The target was acyl carrier protein from Bacillota.

Target sequence: MVLEKVIAILADYNGADASTIKPETTFAELSFDSLDVAELVMSLEDEFGVTIEMNENLKTVGDITKYIEEKLA

Starting minibinder sequence: QSVERAIRKILRGLRRGPGEDDIPEVRELIIEVIQENDGEDVKEILTKLIRILNIIIVIDPDASSAIERLLRFLKDLLKKLQ

A model of the two together, with the target as the first chain:
């Protein structure tokens, strides 16, 4: 559920095929710079109604998905 | 919607000028956005921008002092709207 929505938002932002995005995919592999990630975070906060506090350990799609899931629990 | 549009307008300014010399242009854009929006929306815009800049600093630990100056500028503006 959360993973699928995160992937959809990423694919829409990047123009990529959603099937190529996996939990282990890093933001660097998607060619995201820090501004791209900041815009992504803003979109995810709006989508899920949560506050995301970024740190250097949130590097993959799976990392941010797990973070959001924990906030929604 | 107007808050999100204002945020995106300012972020586009950051993309066009990633260097330190572009900060005055971004500051003028922020002031323009402040003048164009309601006081309640302005507070939300500034709060979200502060969060965005903090994220950039965390993700890119070599973030320029220009981003830190912009962050201080936003915090000062928010304080004045009290």
């Amino acid at each position: 559920m959360v993973l699928e929505k995160v992937i959809a938002i990423l694919a829409d932002y990047n123009g990529a095929d959603a099937s190529t995005i996996k939990p282990e995919t890093t933001f660097a592999e998607l060619s995201f710079d820090s501004l791209d990630v900041a815009e992504l975070v803003m979109s995810l906060e709006d989508e899920f109604g949560v506050t995301i506090e970024m740190n250097e350990n949130l590097k993959t799609v799976g990392d941010i998905t797990k973070y959001i899931e924990e906030k929604l629990a | 919607q107007s808050v999100e549009r204002a945020i995106r307008k300012i972020l586009r300014g950051l993309r066009r000028g990633p260097g330190e010399d572009d900060i005055p242009e971004v500051r003028e854009l922020i002031i323009e956005v402040i003048q164009e929006n309601d006081g309640e929306d302005v507070k939300e815009i500034l709060t979200k921008l502060i969060r965005i800049l903090n994220i950039i600093i965390v993700i890119d630990p070599d973030a320029s002092s220009a981003i830190e100056r912009l962050l201080r500028f936003l915090k000062d503006l928010l304080k004045k709207l009290q």

All structures and binding effects described here were computed predictions, not measurements.

## Mutant 1

In the binder, Ile7→Thr + Leu11→Arg + Ile52→Ala + Ile59→Val left predicted binding about the same. On helix 1, Arg11 formed a salt bridge with target Glu39, but polar Thr7 lost contact with target Met42. On helix 3, Val59 kept target Ser34 and Val37 but fell short of Met54, while position 52 remained marginal. Gains and losses may have cancelled, and the starting design remained the running best.

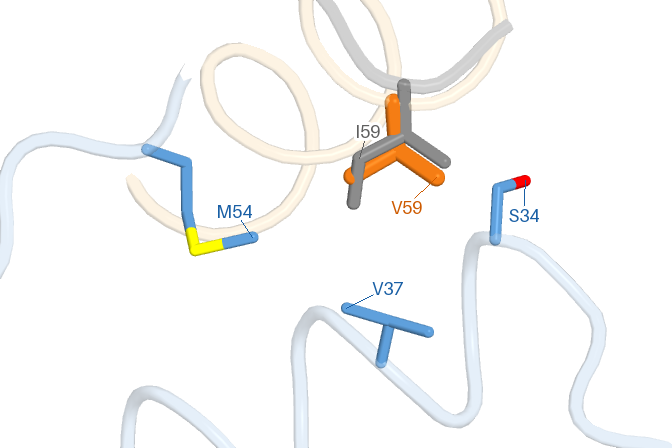
Ile59→Val near target Ser34, Val37 and Met54, with the old side chain gray, the new one orange and target residues blue. In every panel, a dashed line is a polar contact in that particular model; the text counts only contacts that most of the models share.

## Mutant 2

The calculation was largely indifferent to Asp38→Ser + Thr47→Ser + Asn54→Lys + Arg69→Lys. These positions, spread over a loop and helices 3 and 4, made no lasting contact with the target before or after mutation, which probably explains the result. The mutations were not kept.

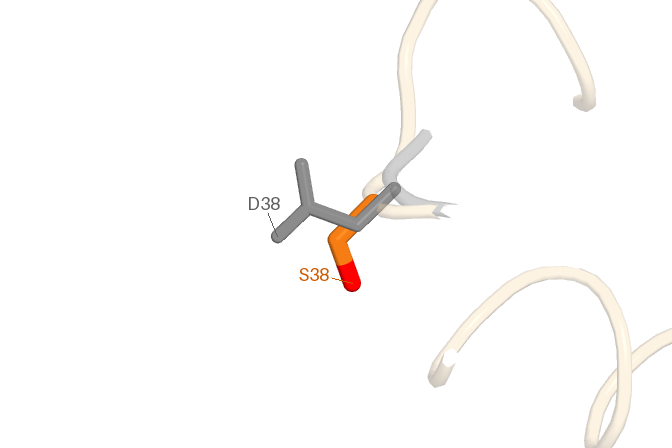
Asp38→Ser, with no target residue near enough to draw.

## Mutant 3

Glu4→Met + Lys48→Arg + Ile55→Phe + Ile56→Pro was neither favored nor disfavored, and was set aside. Met4 replaced an acid close to target Asp46 and packed against that residue and Met42, but Arg48 lost the lysine's salt bridge to Asp46. On helix 3, bulky Phe55 exchanged target Ala38 for Ile52 and Glu53, and Pro56 exchanged target Leu35 for Ala38. The lost bridge may have offset any relief of repulsion.

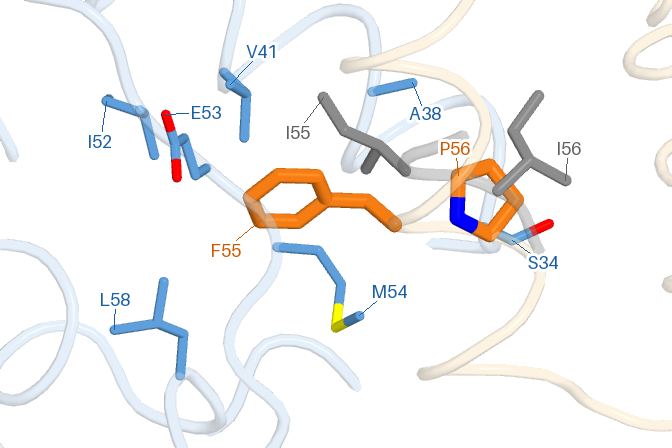
Ile55→Phe + Ile56→Pro among target Ser34, Ala38, Val41, Ile52, Glu53, Met54 and Leu58.

## Mutant 4

Ile7→Val + Arg15→Lys + Lys48→Arg + Arg51→Phe was predicted to impair binding. Binder Arg15 had paired with target Asp36 and Glu39 and hydrogen-bonded to Tyr13, while binder Arg51 had engaged target Glu45 and the Ile52 backbone. Lysine offers fewer hydrogen-bond donors than arginine, and a phenyl ring offers none. No reliable complex emerged, so the loss of these interactions could only be inferred.

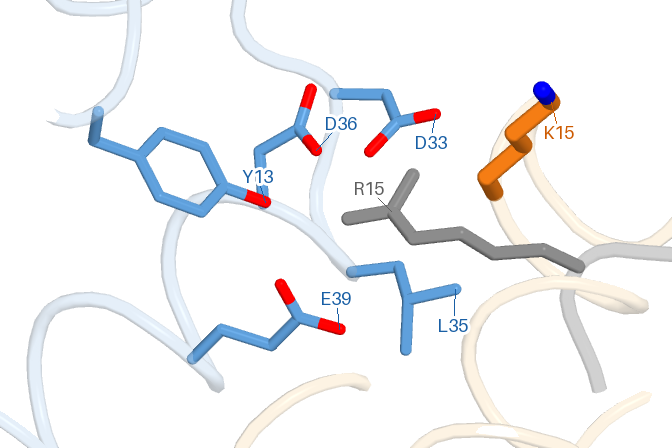
Arg15→Lys beside target Tyr13, Asp33, Leu35, Asp36 and Glu39.

## Mutant 5

Leu14→Phe + Arg15→Glu + Ile59→Leu + Asp60→Ser was disfavored by the calculation, which could not place the binder with confidence. Glu15 put a negative charge where arginine had met target Asp36 and Glu39, making repulsion a plausible cause. The mutant also altered the binder's Leu14, which had rested on target Leu35, and its Ile59, so disturbed packing could have contributed.

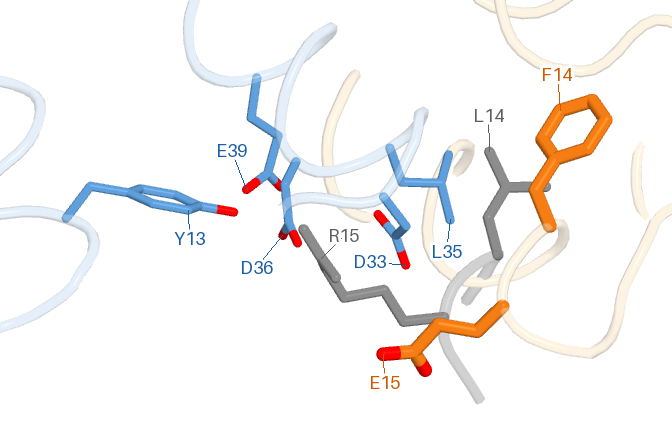
Arg15→Glu + Leu14→Phe near target Tyr13, Asp33, Leu35, Asp36 and Glu39.

## Mutant 6

With Glu4→Ile + Leu14→Lys + Arg15→Glu + Ile55→Arg, predicted binding was impaired and the docking was uncertain. Besides reversing the charge at position 15, this mutant put charged side chains where Leu14 had covered target Leu35 and Ile55 had covered target Ala38, Val41 and Met54. Such nonpolar surfaces do little to repay the cost of stripping water from a charge.

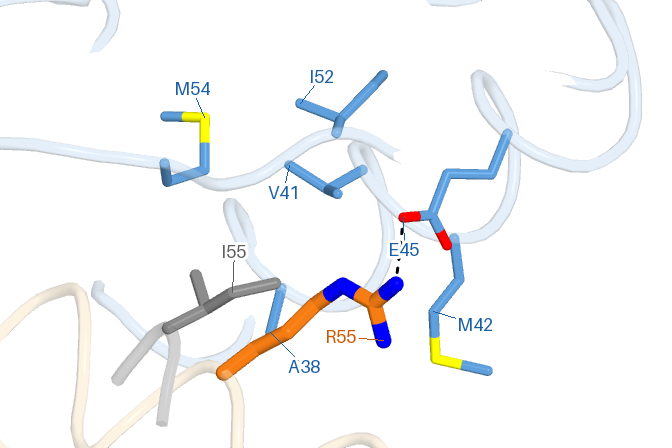
Ile55→Arg with target Ala38, Val41, Met42, Glu45, Ile52 and Met54.

## Mutant 7

Glu4→Ser + Lys9→Arg + Ile59→Val + Leu81→Ala was predicted to improve binding and became the running best. Ser4 hydrogen-bonded to target Asp46, where glutamate had presented a like charge. One turn along helix 1, the unchanged Arg8 gained a salt bridge to target Asp46, a hydrogen bond to Ser43 and packing against Met42. This network was the likeliest source of the gain, though no mutation was isolated: positions 9 and 81 lay off the interface, and Val59 again lost target Met54.

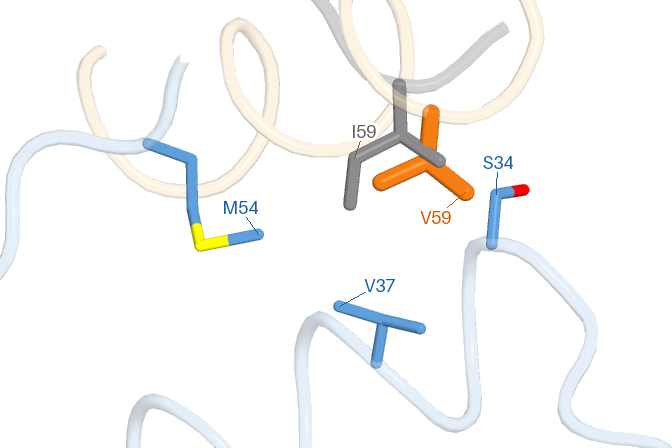
Ile59→Val alongside target Ser34, Val37 and Met54.

## Mutant 8

Gln1→Asn + Arg8→Phe + Arg51→Ile + Val58→Leu was strongly disfavored against the new running best and gave no dependable complex. Nonpolar side chains could not reproduce the salt bridges from binder Arg8 to target Asp46 or from binder Arg51 to target Glu45. These losses probably mattered more than the change at Gln1, which had only grazed the target.

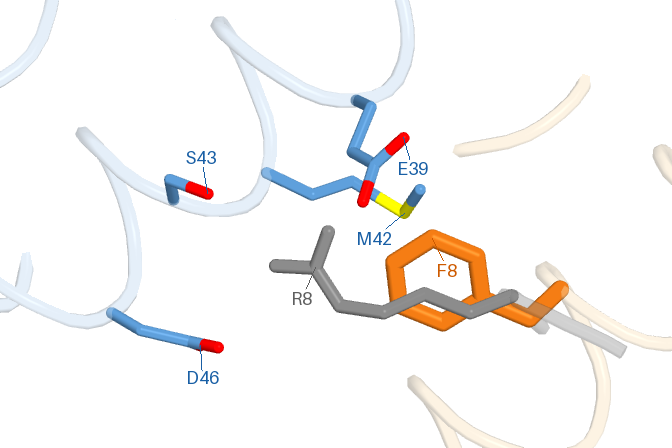
Arg8→Phe near target Glu39, Met42, Ser43 and Asp46.

## Mutant 9

Val58→Leu alone was favored by the calculation and was carried forward. Near the end of helix 3, valine had touched target Asn55, whereas the longer leucine reached both Asn55 and Met54. The added nonpolar packing against this target loop plausibly explained the gain, and the result suggested that mutant 8 had suffered from its other mutations.

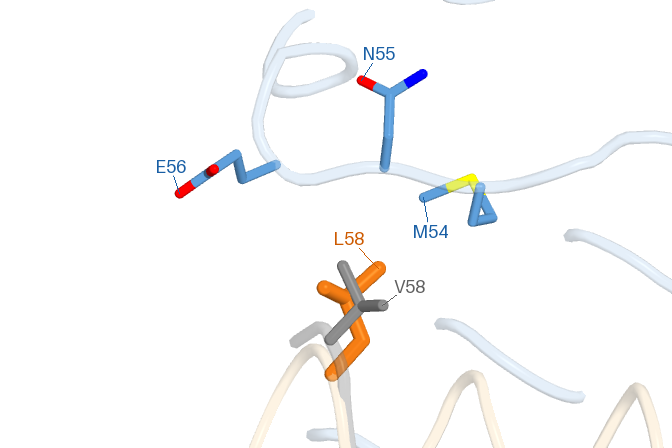
Val58→Leu beside target Met54, Asn55 and Glu56.

## Mutant 10

Ile7→Val + Leu14→Ile + Asn54→Lys + Ile55→Thr was predicted to impair binding. The smaller, more polar Thr55 kept target Met54 but lost Val41, and Ile14 only brushed target Leu35. Val7 still met target Met42, while Lys54 stayed off the interface. Thinner packing on both helices at once may have been responsible.

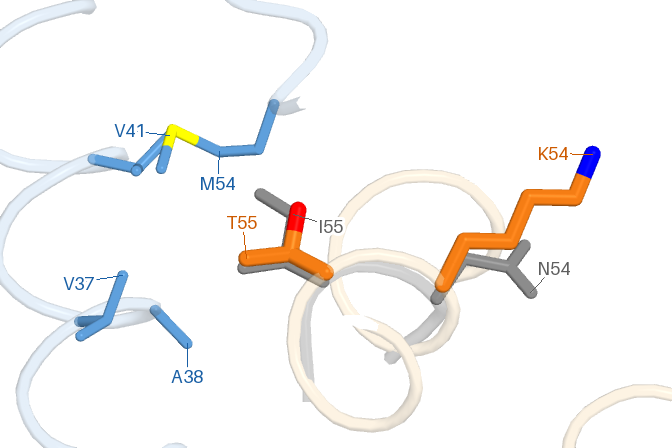
Ile55→Thr + Asn54→Lys with target Val37, Ala38, Val41 and Met54.

## Mutant 11

On its own, Leu14→Ile made little difference to predicted binding and was not adopted. Isoleucine lay against target Leu35 as leucine had. Either aliphatic shape apparently served here, so this mutation alone did not account for mutant 10.

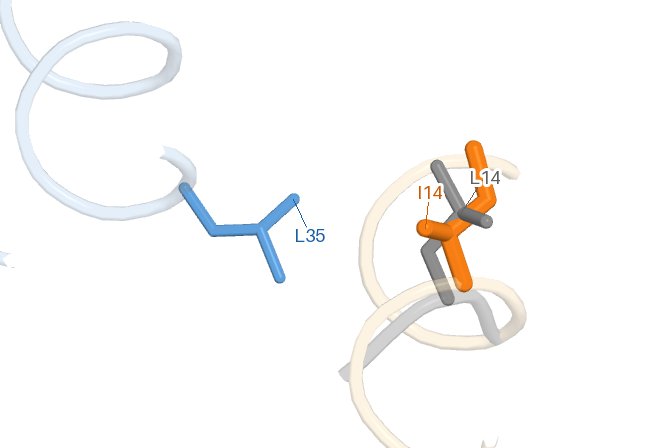
Leu14→Ile next to target Leu35.

## Mutant 12

Leu11→Gln + Arg15→Glu + Leu58→Glu + Asp60→His was predicted to impair binding severely, leaving no trustworthy arrangement of the two chains. In the running best, Arg15 bridged target Asp33 and Asp36, and Leu58 covered target Met54 and Asn55. Glutamate probably suited neither the acidic site nor the methionine. Binder positions 11 and 60 had made only glancing contacts.

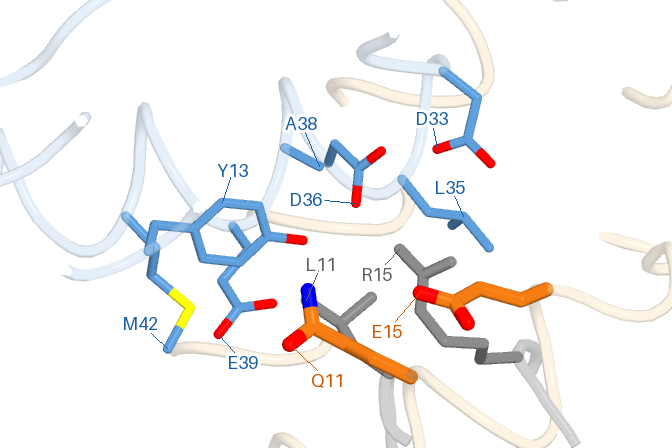
Arg15→Glu + Leu11→Gln near target Tyr13, Asp33, Leu35, Asp36, Ala38, Glu39 and Met42.

## Mutant 13

Ile7→Phe + Leu14→Ala + Ile52→Ala + Asp60→Glu was heavily disfavored. Ala14 no longer reached target Leu35. Phe7 maintained contact with target Met42, but binder Ala52 only skimmed that methionine and Arg8 ceased to pack against it. A new hydrogen bond from Glu60 to target Ser34 apparently could not make up for the combined loss of packing.

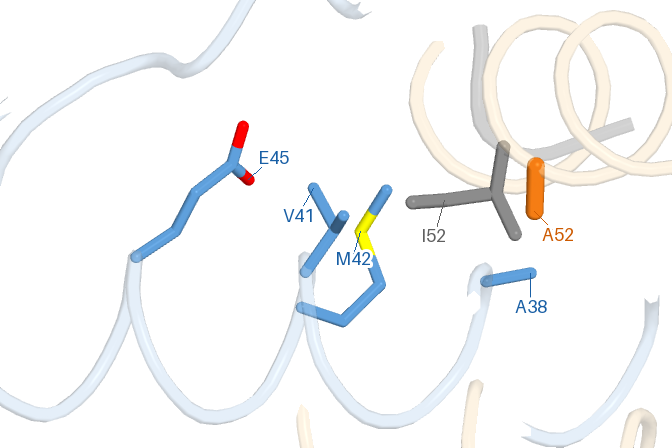
Binder Ile52→Ala with target Ala38, Val41, Met42 and Glu45.

## Mutant 14

For Leu14→Ile + Arg15→Phe + Ile52→Thr + Leu58→Met, the calculation predicted greatly impaired binding. Phe15 still lay against target Leu35 but could not pair with Asp33 and Asp36. Binder Ile14 and Ile56 both lost target Leu35, Thr52 met target Ala38 instead of Met42, and Met58 preserved the leucine's contacts. The result suggested that packing at position 15 was no substitute for charge pairing.

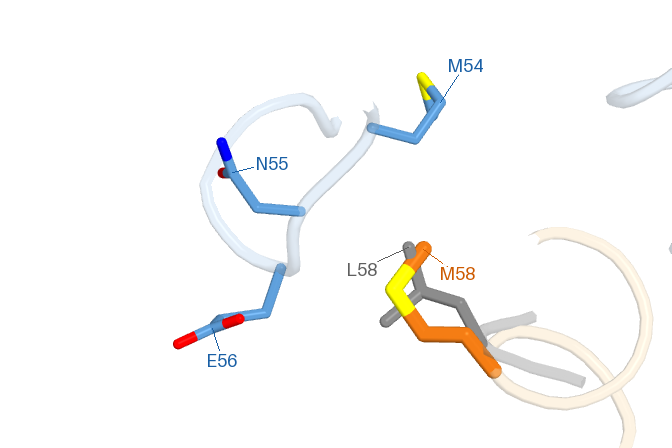
Leu58→Met beside target Met54, Asn55 and Glu56.

## Mutant 15

Ile7→Arg + Leu11→Met + Arg15→Asn + Asp60→Asn was disfavored by a wide margin. Arg7 formed salt bridges with target Glu39 and Asp46, and Met11 packed against target Leu35 and Glu39. However, binder Arg8 lost its hold on target Met42, Ser43 and Asp46, and neutral Asn15 gave up the bridges to target Asp33 and Asp36. The new arginine may simply have displaced its neighbor while those two aspartates lost their partner.

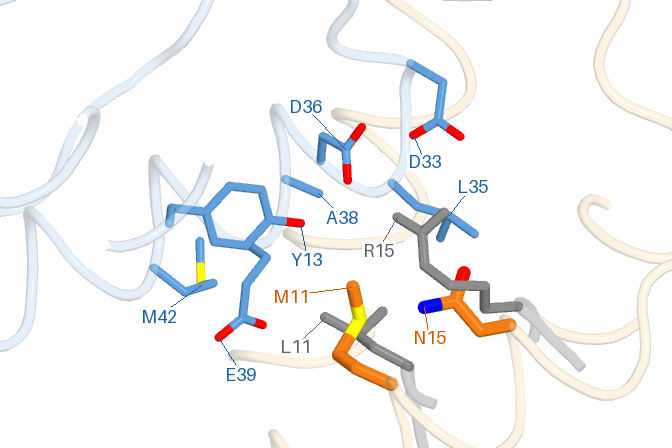
Arg15→Asn + Leu11→Met near target Tyr13, Asp33, Leu35, Asp36, Ala38, Glu39 and Met42.

## Mutant 16

Ser4→Arg + Arg15→Phe + Lys48→Glu + Arg51→Lys was predicted to impair binding sharply, and the binder's placement was unresolved. Lys48 had paired with target Glu45 and Asp46, which would be expected to repel a glutamate. The mutant also removed the charge at position 15 and replaced the hydrogen-bonding Ser4 and Arg51, so no single cause could be assigned.

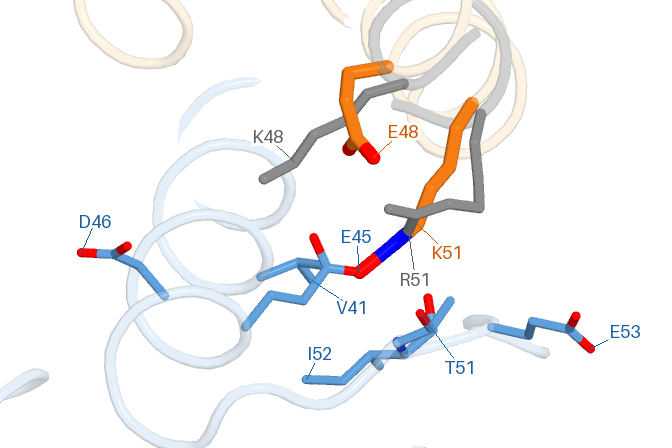
Arg51→Lys + Lys48→Glu with target Val41, Glu45, Asp46, Thr51, Ile52 and Glu53.

## Mutant 17

Arg72→Ala left predicted binding essentially unchanged, and the running best stood. Neither side chain at this helix 4 position engaged the target. Arginines thus seemed to matter through specific pairings more than through the binder's overall charge.

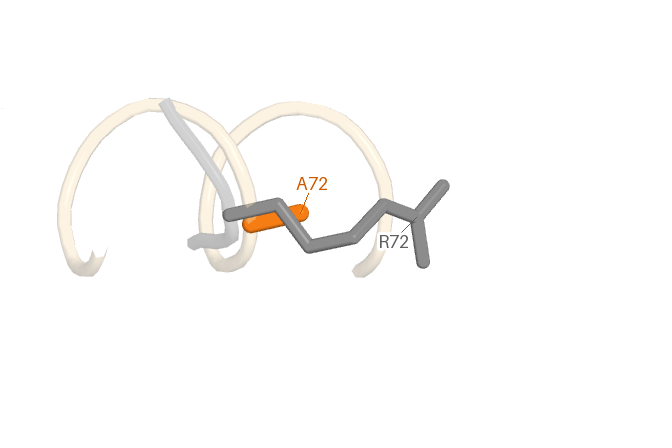
Arg72→Ala, with no target residue within drawing range.

## Mutant 18

Ile7→Val + Ile52→Ala + Ile55→Thr + Ser64→Lys was favored by the calculation and became the running best. Val7 kept target Met42, Ala52 largely withdrew from it, and Thr55 settled against target Val37, Ala38 and Met54, leaving Val41. Lys64 lay off the interface. Binder Arg12 gained a salt bridge with target Glu39, although Lys48 lost its bridge to target Glu45 and Arg51 its hydrogen bond to the target backbone.

Val7 and Thr55 had appeared in the disfavored mutant 10, and Ala52 in mutants 1 and 13, so their value seemed to depend on context. Shrinking them together may have let the helices seat differently, but the contacts did not fully explain the gain.

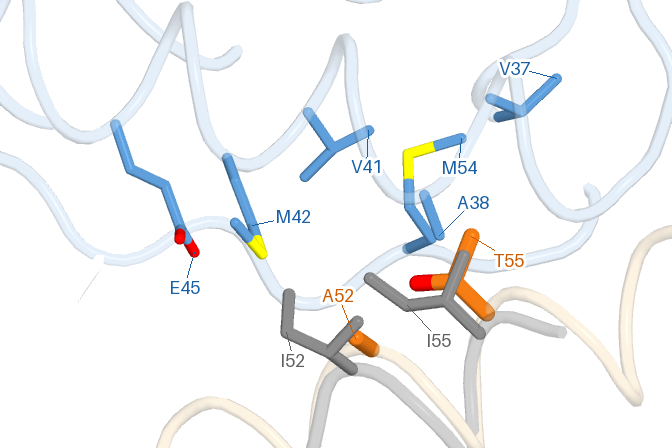
Binder Ile55→Thr + Ile52→Ala among target Val37, Ala38, Val41, Met42, Glu45 and Met54.

## Mutant 19

Arg12→Lys + Arg15→Ala + Ala52→Gly + Thr55→Ile was predicted to impair binding greatly. Ala15 lost the salt bridges to target Asp33 and Asp36, and Lys12, despite its charge, did not sustain the bridge to target Glu39. Gly52 scarcely met the target and may have loosened helix 3. Ile55 regained target Val41, but the extra packing apparently could not compensate.

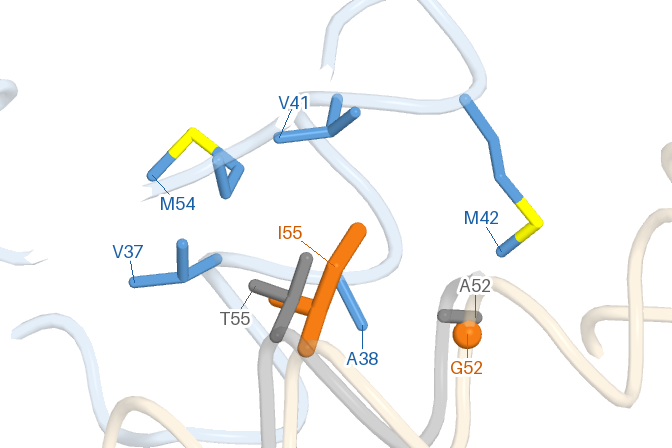
Thr55→Ile + Ala52→Gly near target Val37, Ala38, Val41, Met42 and Met54.

## The final design

Mutant 18 was the best design overall and was predicted to bind far better than the start. It carried Glu4→Ser + Ile7→Val + Lys9→Arg + Ile52→Ala + Ile55→Thr + Val58→Leu + Ile59→Val + Ser64→Lys + Leu81→Ala.

Final sequence: QSVSRAVRRILRGLRRGPGEDDIPEVRELIIEVIQENDGEDVKEILTKLIRALNTIILVDPDAKSAIERLLRFLKDLLKKAQ

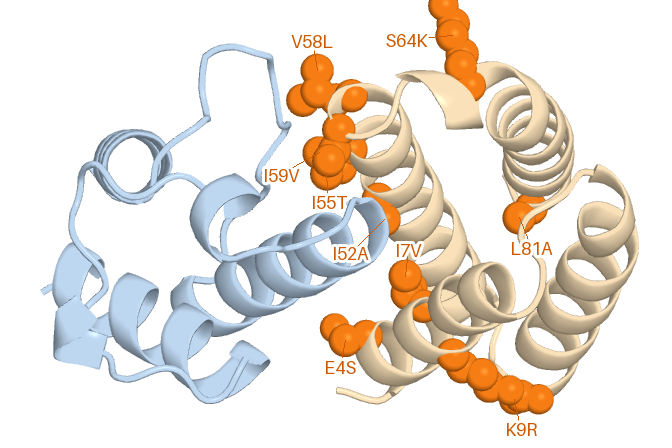
The final complex, with the target pale blue, the binder pale orange and side chains that differ from the start as orange spheres.

The predictions favored a binder that met the target's acidic residues with well-placed basic ones. On helix 1, Arg15 paired with target Asp33 and Asp36, and Arg8 and Arg12 with target Glu39. On helix 3, Lys48 and Arg51 paired with target Asp46 and Glu45, respectively. Every mutant that replaced Arg15 or Arg51 was disfavored, even with lysine, although other mutations always came along. At position 4, a small neutral hydrogen-bond donor appeared to suit target Asp46.

Between these charges, the predictions favored aliphatic packing: Val7 on target Met42, Leu14 and Ile56 on target Leu35, and Val59 on target Val37. Leucine at position 58, long enough to reach target Met54, was the only improvement traced to a single mutation. Small residues at binder positions 52 and 55 were favored only in combination. The changes to avoid, by these predictions, were removing interface arginines, placing acids opposite the target's acids, and putting charges or an alanine stub where positions such as 14 covered its nonpolar side chains.